# Reshaping a minibinder against a bacterial DUF488 protein

Here is our target, a bacterial DUF488 domain-containing protein: MSKTFVTTIGFTKTNAEGFFERLLSAGVKKVVDVRLHNTSQLAGFAKADDLSYFLRKLGAIQYVHQPLLAPTDTMLKAYKKEKGEWSVYEDRFLGLMRERKIETRLKPEMLEGACLLCSEATPHHCHRRLVVEYLNGKWGETLAVKHL

And here is our starting minibinder, 93 residues long: MDDDDDEFEELEEALFDEFDFLDYFRRRPPRDREFFEYFMDRVRQLVRRFMRLAKGFSDDKARAIFKLLRRLSRRLDRLMERTFRRRRRRRRH

The two are predicted to dock like this:
Amino acid sequence: MSKTFVTTIGFTKTNAEGFFERLLSAGVKKVVDVRLHNTSQLAGFAKADDLSYFLRKLGAIQYVHQPLLAPTDTMLKAYKKEKGEWSVYEDRFLGLMRERKIETRLKPEMLEGACLLCSEATPHHCHRRLVVEYLNGKWGETLAVKHL
Amino acid sequence: MDDDDDEFEELEEALFDEFDFLDYFRRRPPRDREFFEYFMDRVRQLVRRFMRLAKGFSDDKARAIFKLLRRLSRRLDRLMERTFRRRRRRRRH
């Protein structure tokens, strides 16, 4: 049985060329924005309306904001603003994904050609990695994941 | 850090991202005037944000942002001129 190909990407510590060319080279069909807040004025090309427009014009890539896969404001503040521990955030975020039952609300075919987007430069301390690992575990390793 | 420093750094970073994006467009130029108008609207939004925040900046910070805005505007004008000037340089004989 073939696997569903899913990627992830972050936009900090990269330039516009690095960001967009990675998406284009990977054959991304849609960007699934898993940020809680996608209207921030940080990183001009990553503001939701602009990002949606540029993705369409540069590569016919669809853009969707998926708050189902985003952290809560409370846990984000605790980790980012109050400089909390990653392990605490990780546990709370996985608990949230479990509570939301995302594995029953989503299907693997919905993620074909999808790229999960958040801000972090690497997936190591980012919920985008936790989402794909959680879903893959629940779906019996049906996802082939590449972090761009 | 106080809120003034945070707002300055955010605005400065947003301006540098626009320069970065213009550099990308130089290598992959859009041939669509509507696309440039869209980009011009982004620059106008940054100017309006600066005007809202300027009273809270030190003179040095305000001057730095103003210089960046001027550089951004000049680069955008040059890119637009080069992109559409090349089409007008075709001879019709």
């Amino acid at each position: 049985m073939s696997k569903t190909f899913v990627t992830t990407i972050g936009f900090t510590k990269t330039n516009a060329e690095g960001f967009f060319e990675r998406l284009l080279s990977a054959g991304v069909k849609k960007v699934v924005d898993v940020r809680l807040h996608n209207t921030s004025q940080l990183a001009g090309f990553a503001k939701a309306d602009d990002l949606s427009y540029f993705l369409r014009k540069l590569g016919a890539i669809q853009y969707v904001h998926q708050p189902l896969l985003a952290p809560t404001d409370t846990m984000l503040k605790a980790y980012k603003k109050e400089k909390g521990e990653w392990s605490v955030y990780e546990d709370r975020f996985l608990g949230l994904m479990r509570e939301r039952k995302i594995e029953t609300r989503l299907k693997p075919e919905m993620l074909e050609g999808a790229c999960l987007l958040c801000s972090e430069a690497t997936p190591h301390h980012c919920h985008r990695r936790l989402v794909v690992e959680y879903l893959n575990g629940k779906w019996g390793e049906t996802l082939a994941v590449k972090h761009l | 850090m106080d809120d003034d420093d945070d707002e300055f750094e955010e605005l400065e970073e947003a301006l540098f991202d626009e320069f970065d994006f213009l550099d990308y467009f130089r290598r992959r130029p859009p041939r669509d005037r509507e696309f440039f108008e869209y980009f011009m609207d982004r620059v106008r939004q940054l100017v309006r944000r600066f005007m809202r925040l300027a009273k809270g900046f030190s003179d040095d910070k305000a001057r730095a942002i103003f210089k960046l805005l001027r550089r951004l505007s000049r680069r955008l004008d040059r890119l637009m001129e080069r992109t559409f000037r090349r089409r007008r340089r075709r001879r019709r004989h």

Let's look at the site. The target's helices offer hydrophobic and aromatic side chains, F20, L24, F45, Y53, F54 and L58, along with G44, the acidic E17, E21, D49 and D50, and the basic K57. Its loops contribute N15, A16, Q41, L42 and K47.

Every structure and binding effect here is computed, not measured. In each round we compare a variant with the best design so far, which we call the reference. We begin with the starting design, which cannot be placed on the target with any confidence.

## Round 1: E13R

E13R is expected to improve binding greatly. The binder now takes up a definite position, yet its new R13, in helix 1, makes no lasting contact with the target, so contacts don't explain the gain. Perhaps reversing a charge eases repulsion within this very acidic helix. We carry E13R forward.

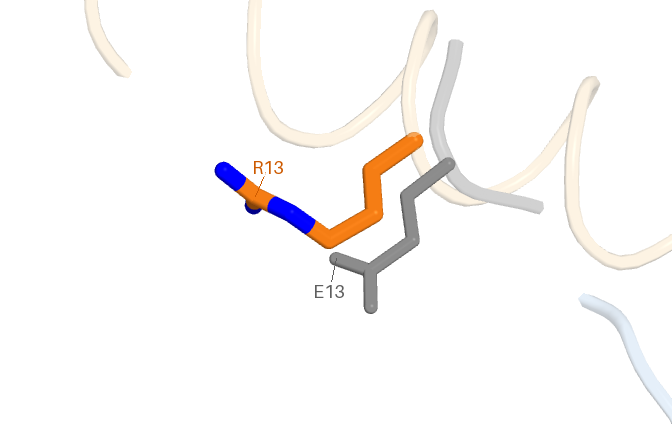
E13R, with the old side chain gray and the new one orange; target residues, blue in close-ups, are too distant to appear here. Here and below, any dashes link polar atoms that lie close in one sampled model; some don't hold up in repeat predictions, and the text doesn't count them.

## Round 2: R42Q

Carrying R42Q, the binder is predicted to bind far more weakly than the reference. From helix 2, R42 rests against target D50 and F54, forms a salt bridge with D50 and hydrogen-bonds to the backbone of G44. With glutamine, no reliable arrangement emerges, possibly because the smaller side chain cannot span this patch. We keep the reference.

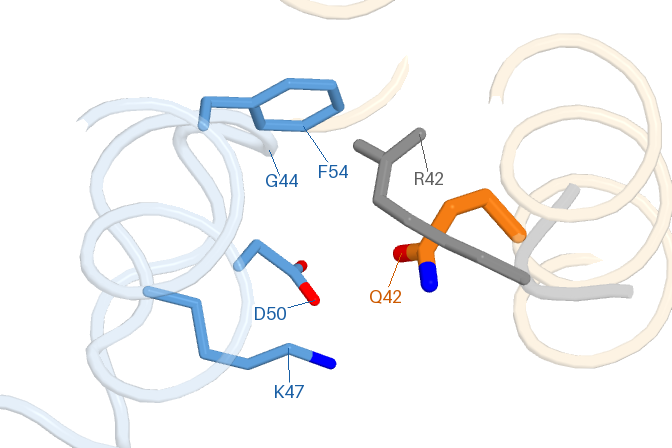
R42Q beside target G44, K47, D50 and F54.

## Round 3: F35E

After F35E, the modelled binder likely binds much more loosely. F35, in helix 2, nestles against target Y53, F54 and K57, whereas the glutamate variant has no settled position. You might imagine glutamate pairing with that lysine, but a charge seems a poor exchange for a ring beside aromatic neighbours. F35 stays.

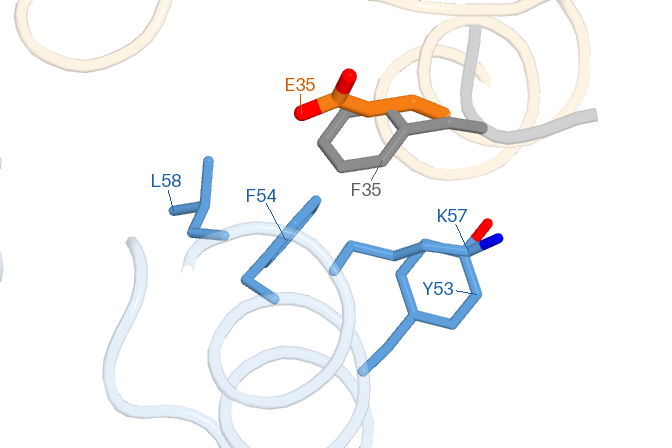
F35E, laid onto the earlier design's pose, with target Y53, F54, K57 and L58.

## Round 4: A14L/F39I

In the presence of A14L/F39I, predicted binding appears essentially unaffected. In helix 1, L14 touches target L42, as alanine does. In helix 2, I39 loses the phenylalanine's contact with target F54. Elsewhere, binder Y24 and F35 gain packing against target E21 and L58 respectively, while binder E18 lets go of target G44, and binder F21 of both G44 and F45. Gains and losses may cancel, and we keep neither substitution.

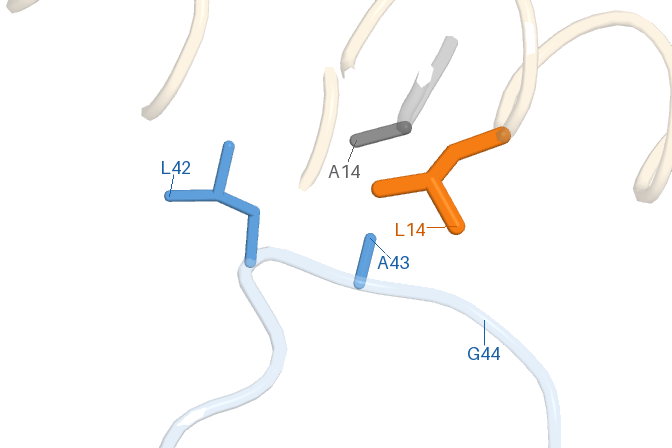
A14L near target L42, A43 and G44.

## Round 5: R28Q/R42K

R28Q/R42K is expected to weaken binding severely. In the reference, binder R28 in helix 1 forms a salt bridge with target E21, and binder R42 with target D50. The variant cannot be placed reliably. Glutamine removes a charge, while lysine keeps its charge but lacks arginine's broad, flat tip. Either could be responsible, and we drop both.

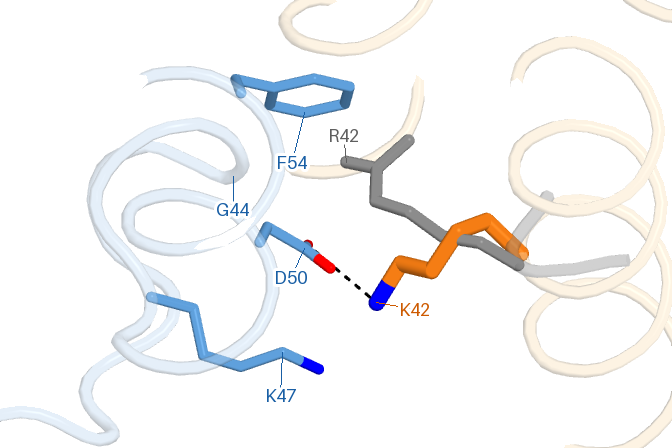
R42K with target G44, K47, D50 and F54.

## Round 6: E18T/F35D

Carrying E18T/F35D, the binder falls far below the reference in computed binding. E18, in helix 1, ordinarily hydrogen-bonds to the backbone of target G44, and binder F35 covers target Y53 and F54. Now the docking is uncertain. An acid at position 35 again accompanies a large loss, though we cannot separate its share from the threonine's. The reference stands.

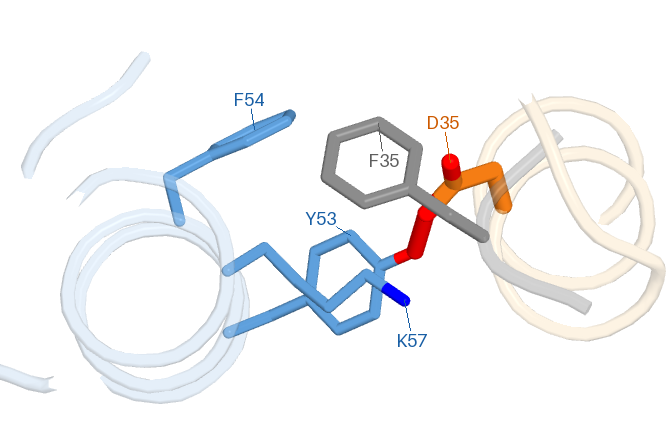
F35D facing target Y53, F54 and K57.

## Round 7: R49K

After R49K, the binder is predicted to bind more loosely. R49, in helix 2, hydrogen-bonds to the backbone of target L42, despite the like charge of target K47 nearby. Lysine only grazes L42, and binder F21 loses contact with target G44. Plausibly, lysine keeps the awkward charge without the compensating bond. We retain arginine.

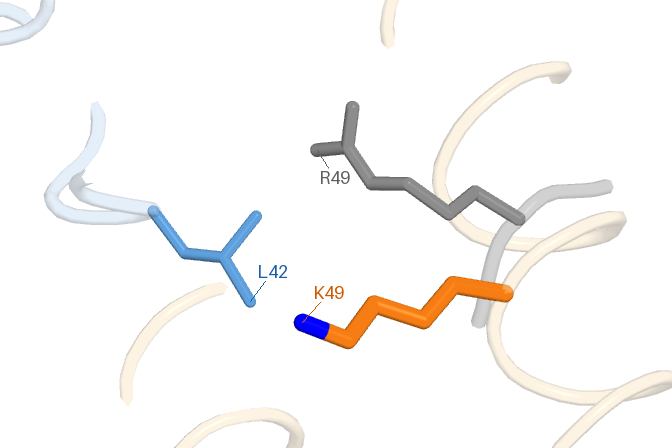
R49K next to target L42.

## Round 8: L11F

With L11F present, modelled binding appears sharply diminished. L11, in helix 1, just brushes target L42, yet phenylalanine leaves the binder without a dependable placement. So faint a contact hardly explains that, although the larger ring might disturb the binder's own packing. Leucine stays.

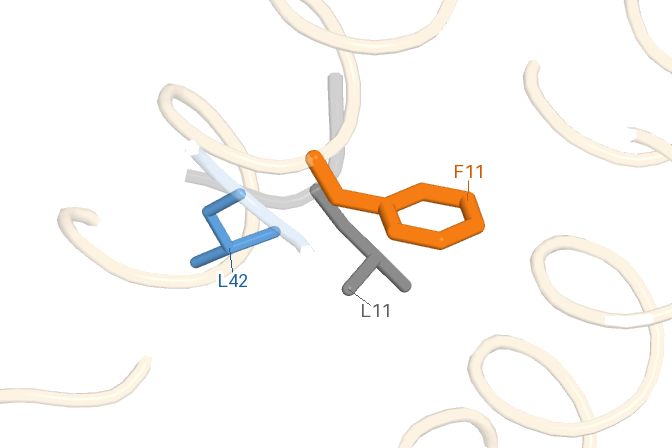
L11F alongside target L42.

## Round 9: E18K

E18K is expected to weaken binding greatly. Binder E18 accepts a hydrogen bond from the backbone of target G44, which a lysine side chain cannot do, and the variant finds no convincing fit. The damage may come as much from altered local charge as from that particular bond. We keep E18.

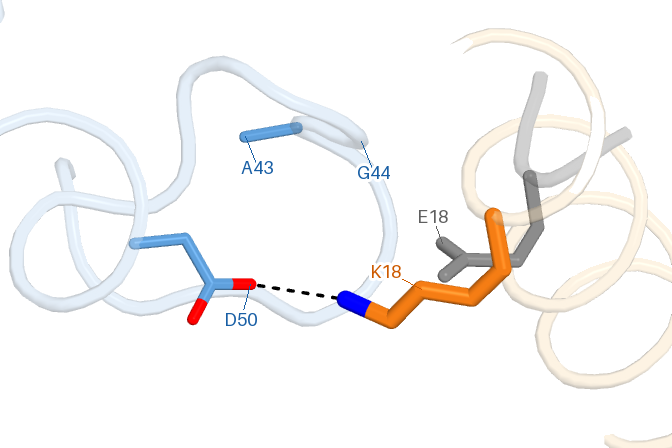
E18K near target A43, G44 and D50.

## Round 10: R42Y

Carrying R42Y, the binder is much improved over the reference in predicted binding. Tyrosine gives up the salt bridge with target D50 but still lies against D50 and F54. It adds packing on target G44 and F45, and the backbone hydrogen bond moves from G44 to F45. Given the glutamine and lysine results, we can infer that this spot suits a large, flat side chain with a polar tip, and needs no charge.

Meanwhile, binder R49 engages target Q41 and K47, while binder A14, E18 and D20 lose their links to target L42, G44 and A16 respectively. R42Y joins the reference.

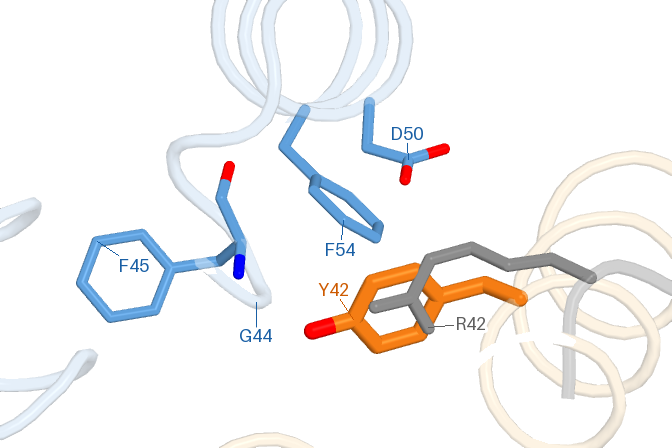
R42Y among target G44, F45, D50 and F54.

## Round 11: Y24H/Y38F

After Y24H/Y38F, the binder likely holds on far more loosely, according to the prediction. Y24, in helix 1, leans on target E17 and hydrogen-bonds to E21. Y38, in helix 2, hydrogen-bonds to target D50 and sits against Y53 and F54. The variant has no trustworthy placement. Both tyrosine hydroxyls disappear, which suggests that at least one matters to these target acids. Both tyrosines stay.

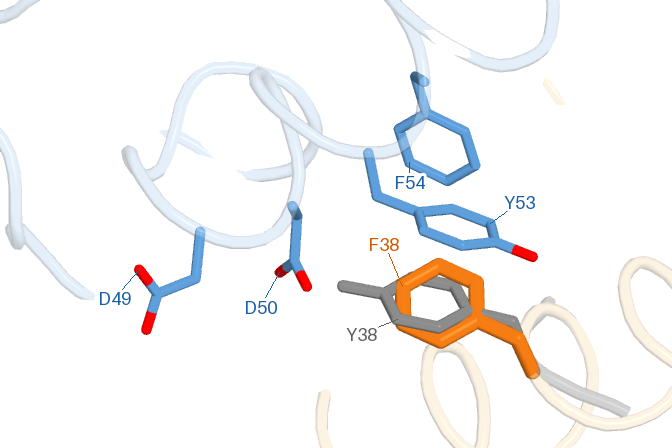
Y38F with target D49, D50, Y53 and F54.

## Round 12: F16L/D20N

In the presence of F16L/D20N, computed binding appears enhanced. Both substitutions lie in helix 1. Position 16 has no persistent target contact before or after. N20 keeps the aspartate's packing against target N15 and adds hydrogen bonds to N15 and E17. A neutral amide probably suits the acidic E17 better, but F16L may contribute too. Binder A14 regains target L42, while binder L53 leaves it and binder R49 stops packing against target Q41 and K47. We carry both substitutions forward.

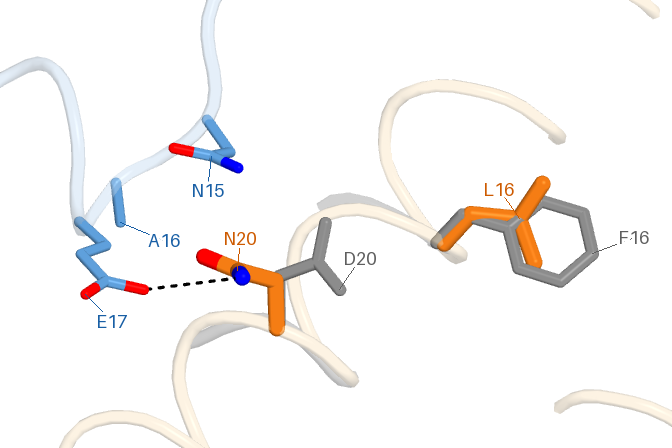
D20N and F16L, with target N15, A16 and E17.

## Round 13: E12R/P29L

E12R/P29L is expected to improve binding. Position 12, in helix 1, has no stable hold on the target either way. In the binder's loop, however, L29 reaches target K57, which proline does not steadily touch. Binder Y24 and R28 also settle against target L58, with R28 bonding to its backbone, while binder N20 loses its packing on target N15. Leucine may add nonpolar surface and free the backbone, though we cannot credit it alone. Both substitutions enter the reference.

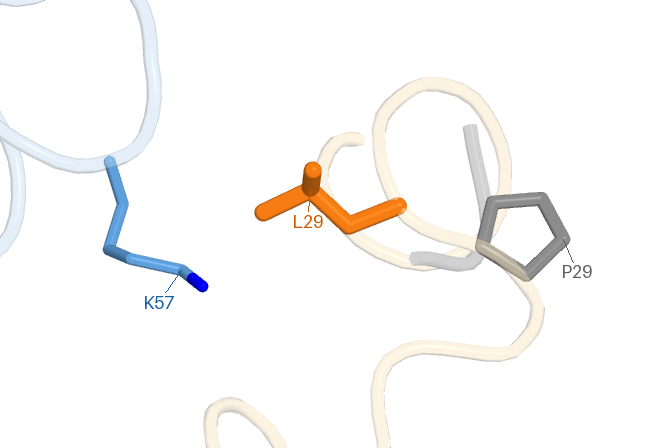
P29L beside target K57.

## Round 14: R49L

Carrying R49L, the binder is predicted to bind about as well as the reference. Arginine's hydrogen bond to the backbone of target Q41 gives way to leucine packing against Q41 and L42, and the like charge near target K47 disappears. But binder L11 and A14 release target L42, and binder D17 loses its bond to target A16. It looks like an even trade, so R49 stays.

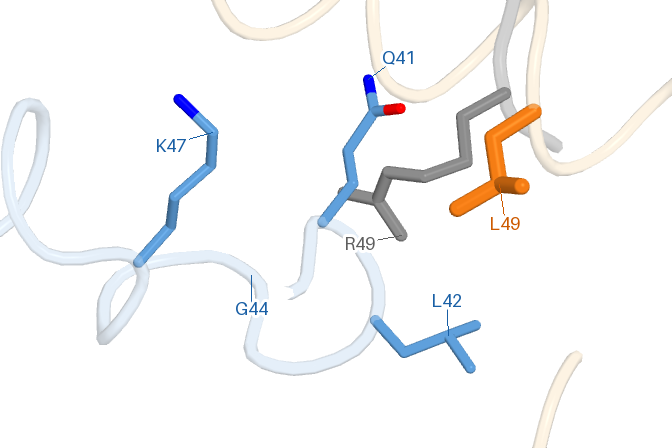
R49L with target Q41, L42, G44 and K47.

## Round 15: A14F/Y24W

After A14F/Y24W, the modelled binder likely binds far more loosely. Position 14 shifts its contact from target L42 to G44. W24 preserves the tyrosine's contacts with target E17, F20, E21 and L58 and adds L24. Binder F25 and R49 also gain packing, against target K57 and Q41. Yet binder L11 loses target L42, binder D17 its bond to target A16, and binder R27 its salt bridge with target E17. Extra bulk at either position may be nudging helix 1 out of place. We keep neither.

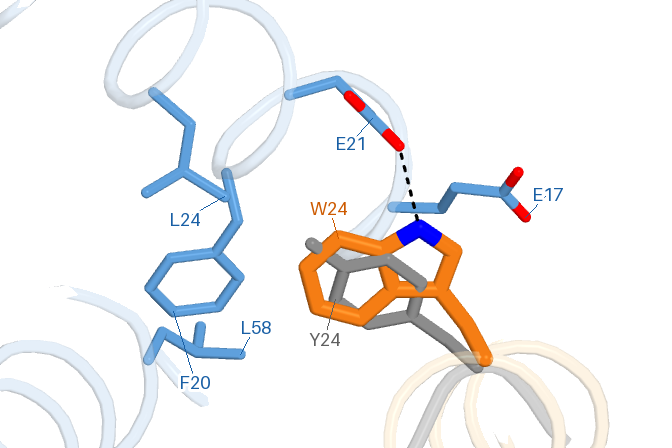
Y24W among target E17, F20, E21, L24 and L58.

## The result: E12R/E13R/F16L/D20N/P29L/R42Y

Our best design has a confidently modelled interface and is predicted to bind far better than the start: MDDDDDEFEELRRALLDEFNFLDYFRRRLPRDREFFEYFMDYVRQLVRRFMRLAKGFSDDKARAIFKLLRRLSRRLDRLMERTFRRRRRRRRH

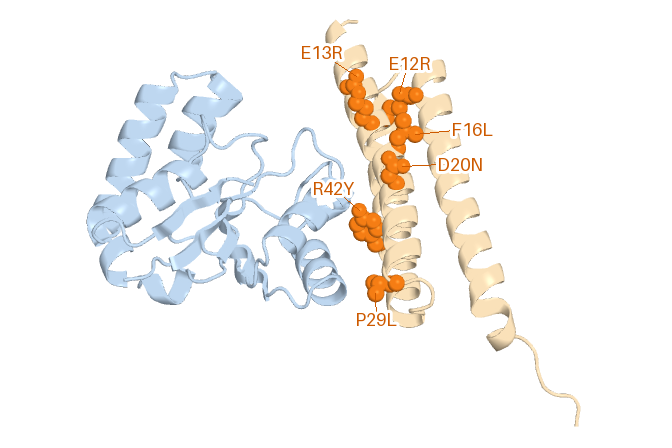
The whole final complex, target pale blue and binder pale orange, with side chains that differ from the start as orange spheres.

So what does this target want? The predictions favor an aromatic core, with binder F21, F25, F35, Y38, F39 and Y42 gathered around target F54. Tyrosine suits places where packing meets a polar partner: binder Y24 at target E21, binder Y38 at target D50 and, most clearly, binder Y42 at the backbone of target F45.

Around that core, the favored design matches charges, with binder R27 and R28 facing target E17 and E21, and binder D32 and E34 facing target K57. Modest side chains at binder 11 and 14 cover target L42, and at binder 49 arginine or leucine serves about equally. The predictions also favor arginine at binder 13 and, as pairs, F16L/D20N and E12R/P29L.

On the binder, they argue against an acid at 35, lysine at 18, 42 or 49, glutamine at 42 and phenylalanine at 11. They also disfavor replacing Y24 and Y38 with histidine and phenylalanine, or enlarging positions 14 and 24 together, even though that extra bulk creates new contacts.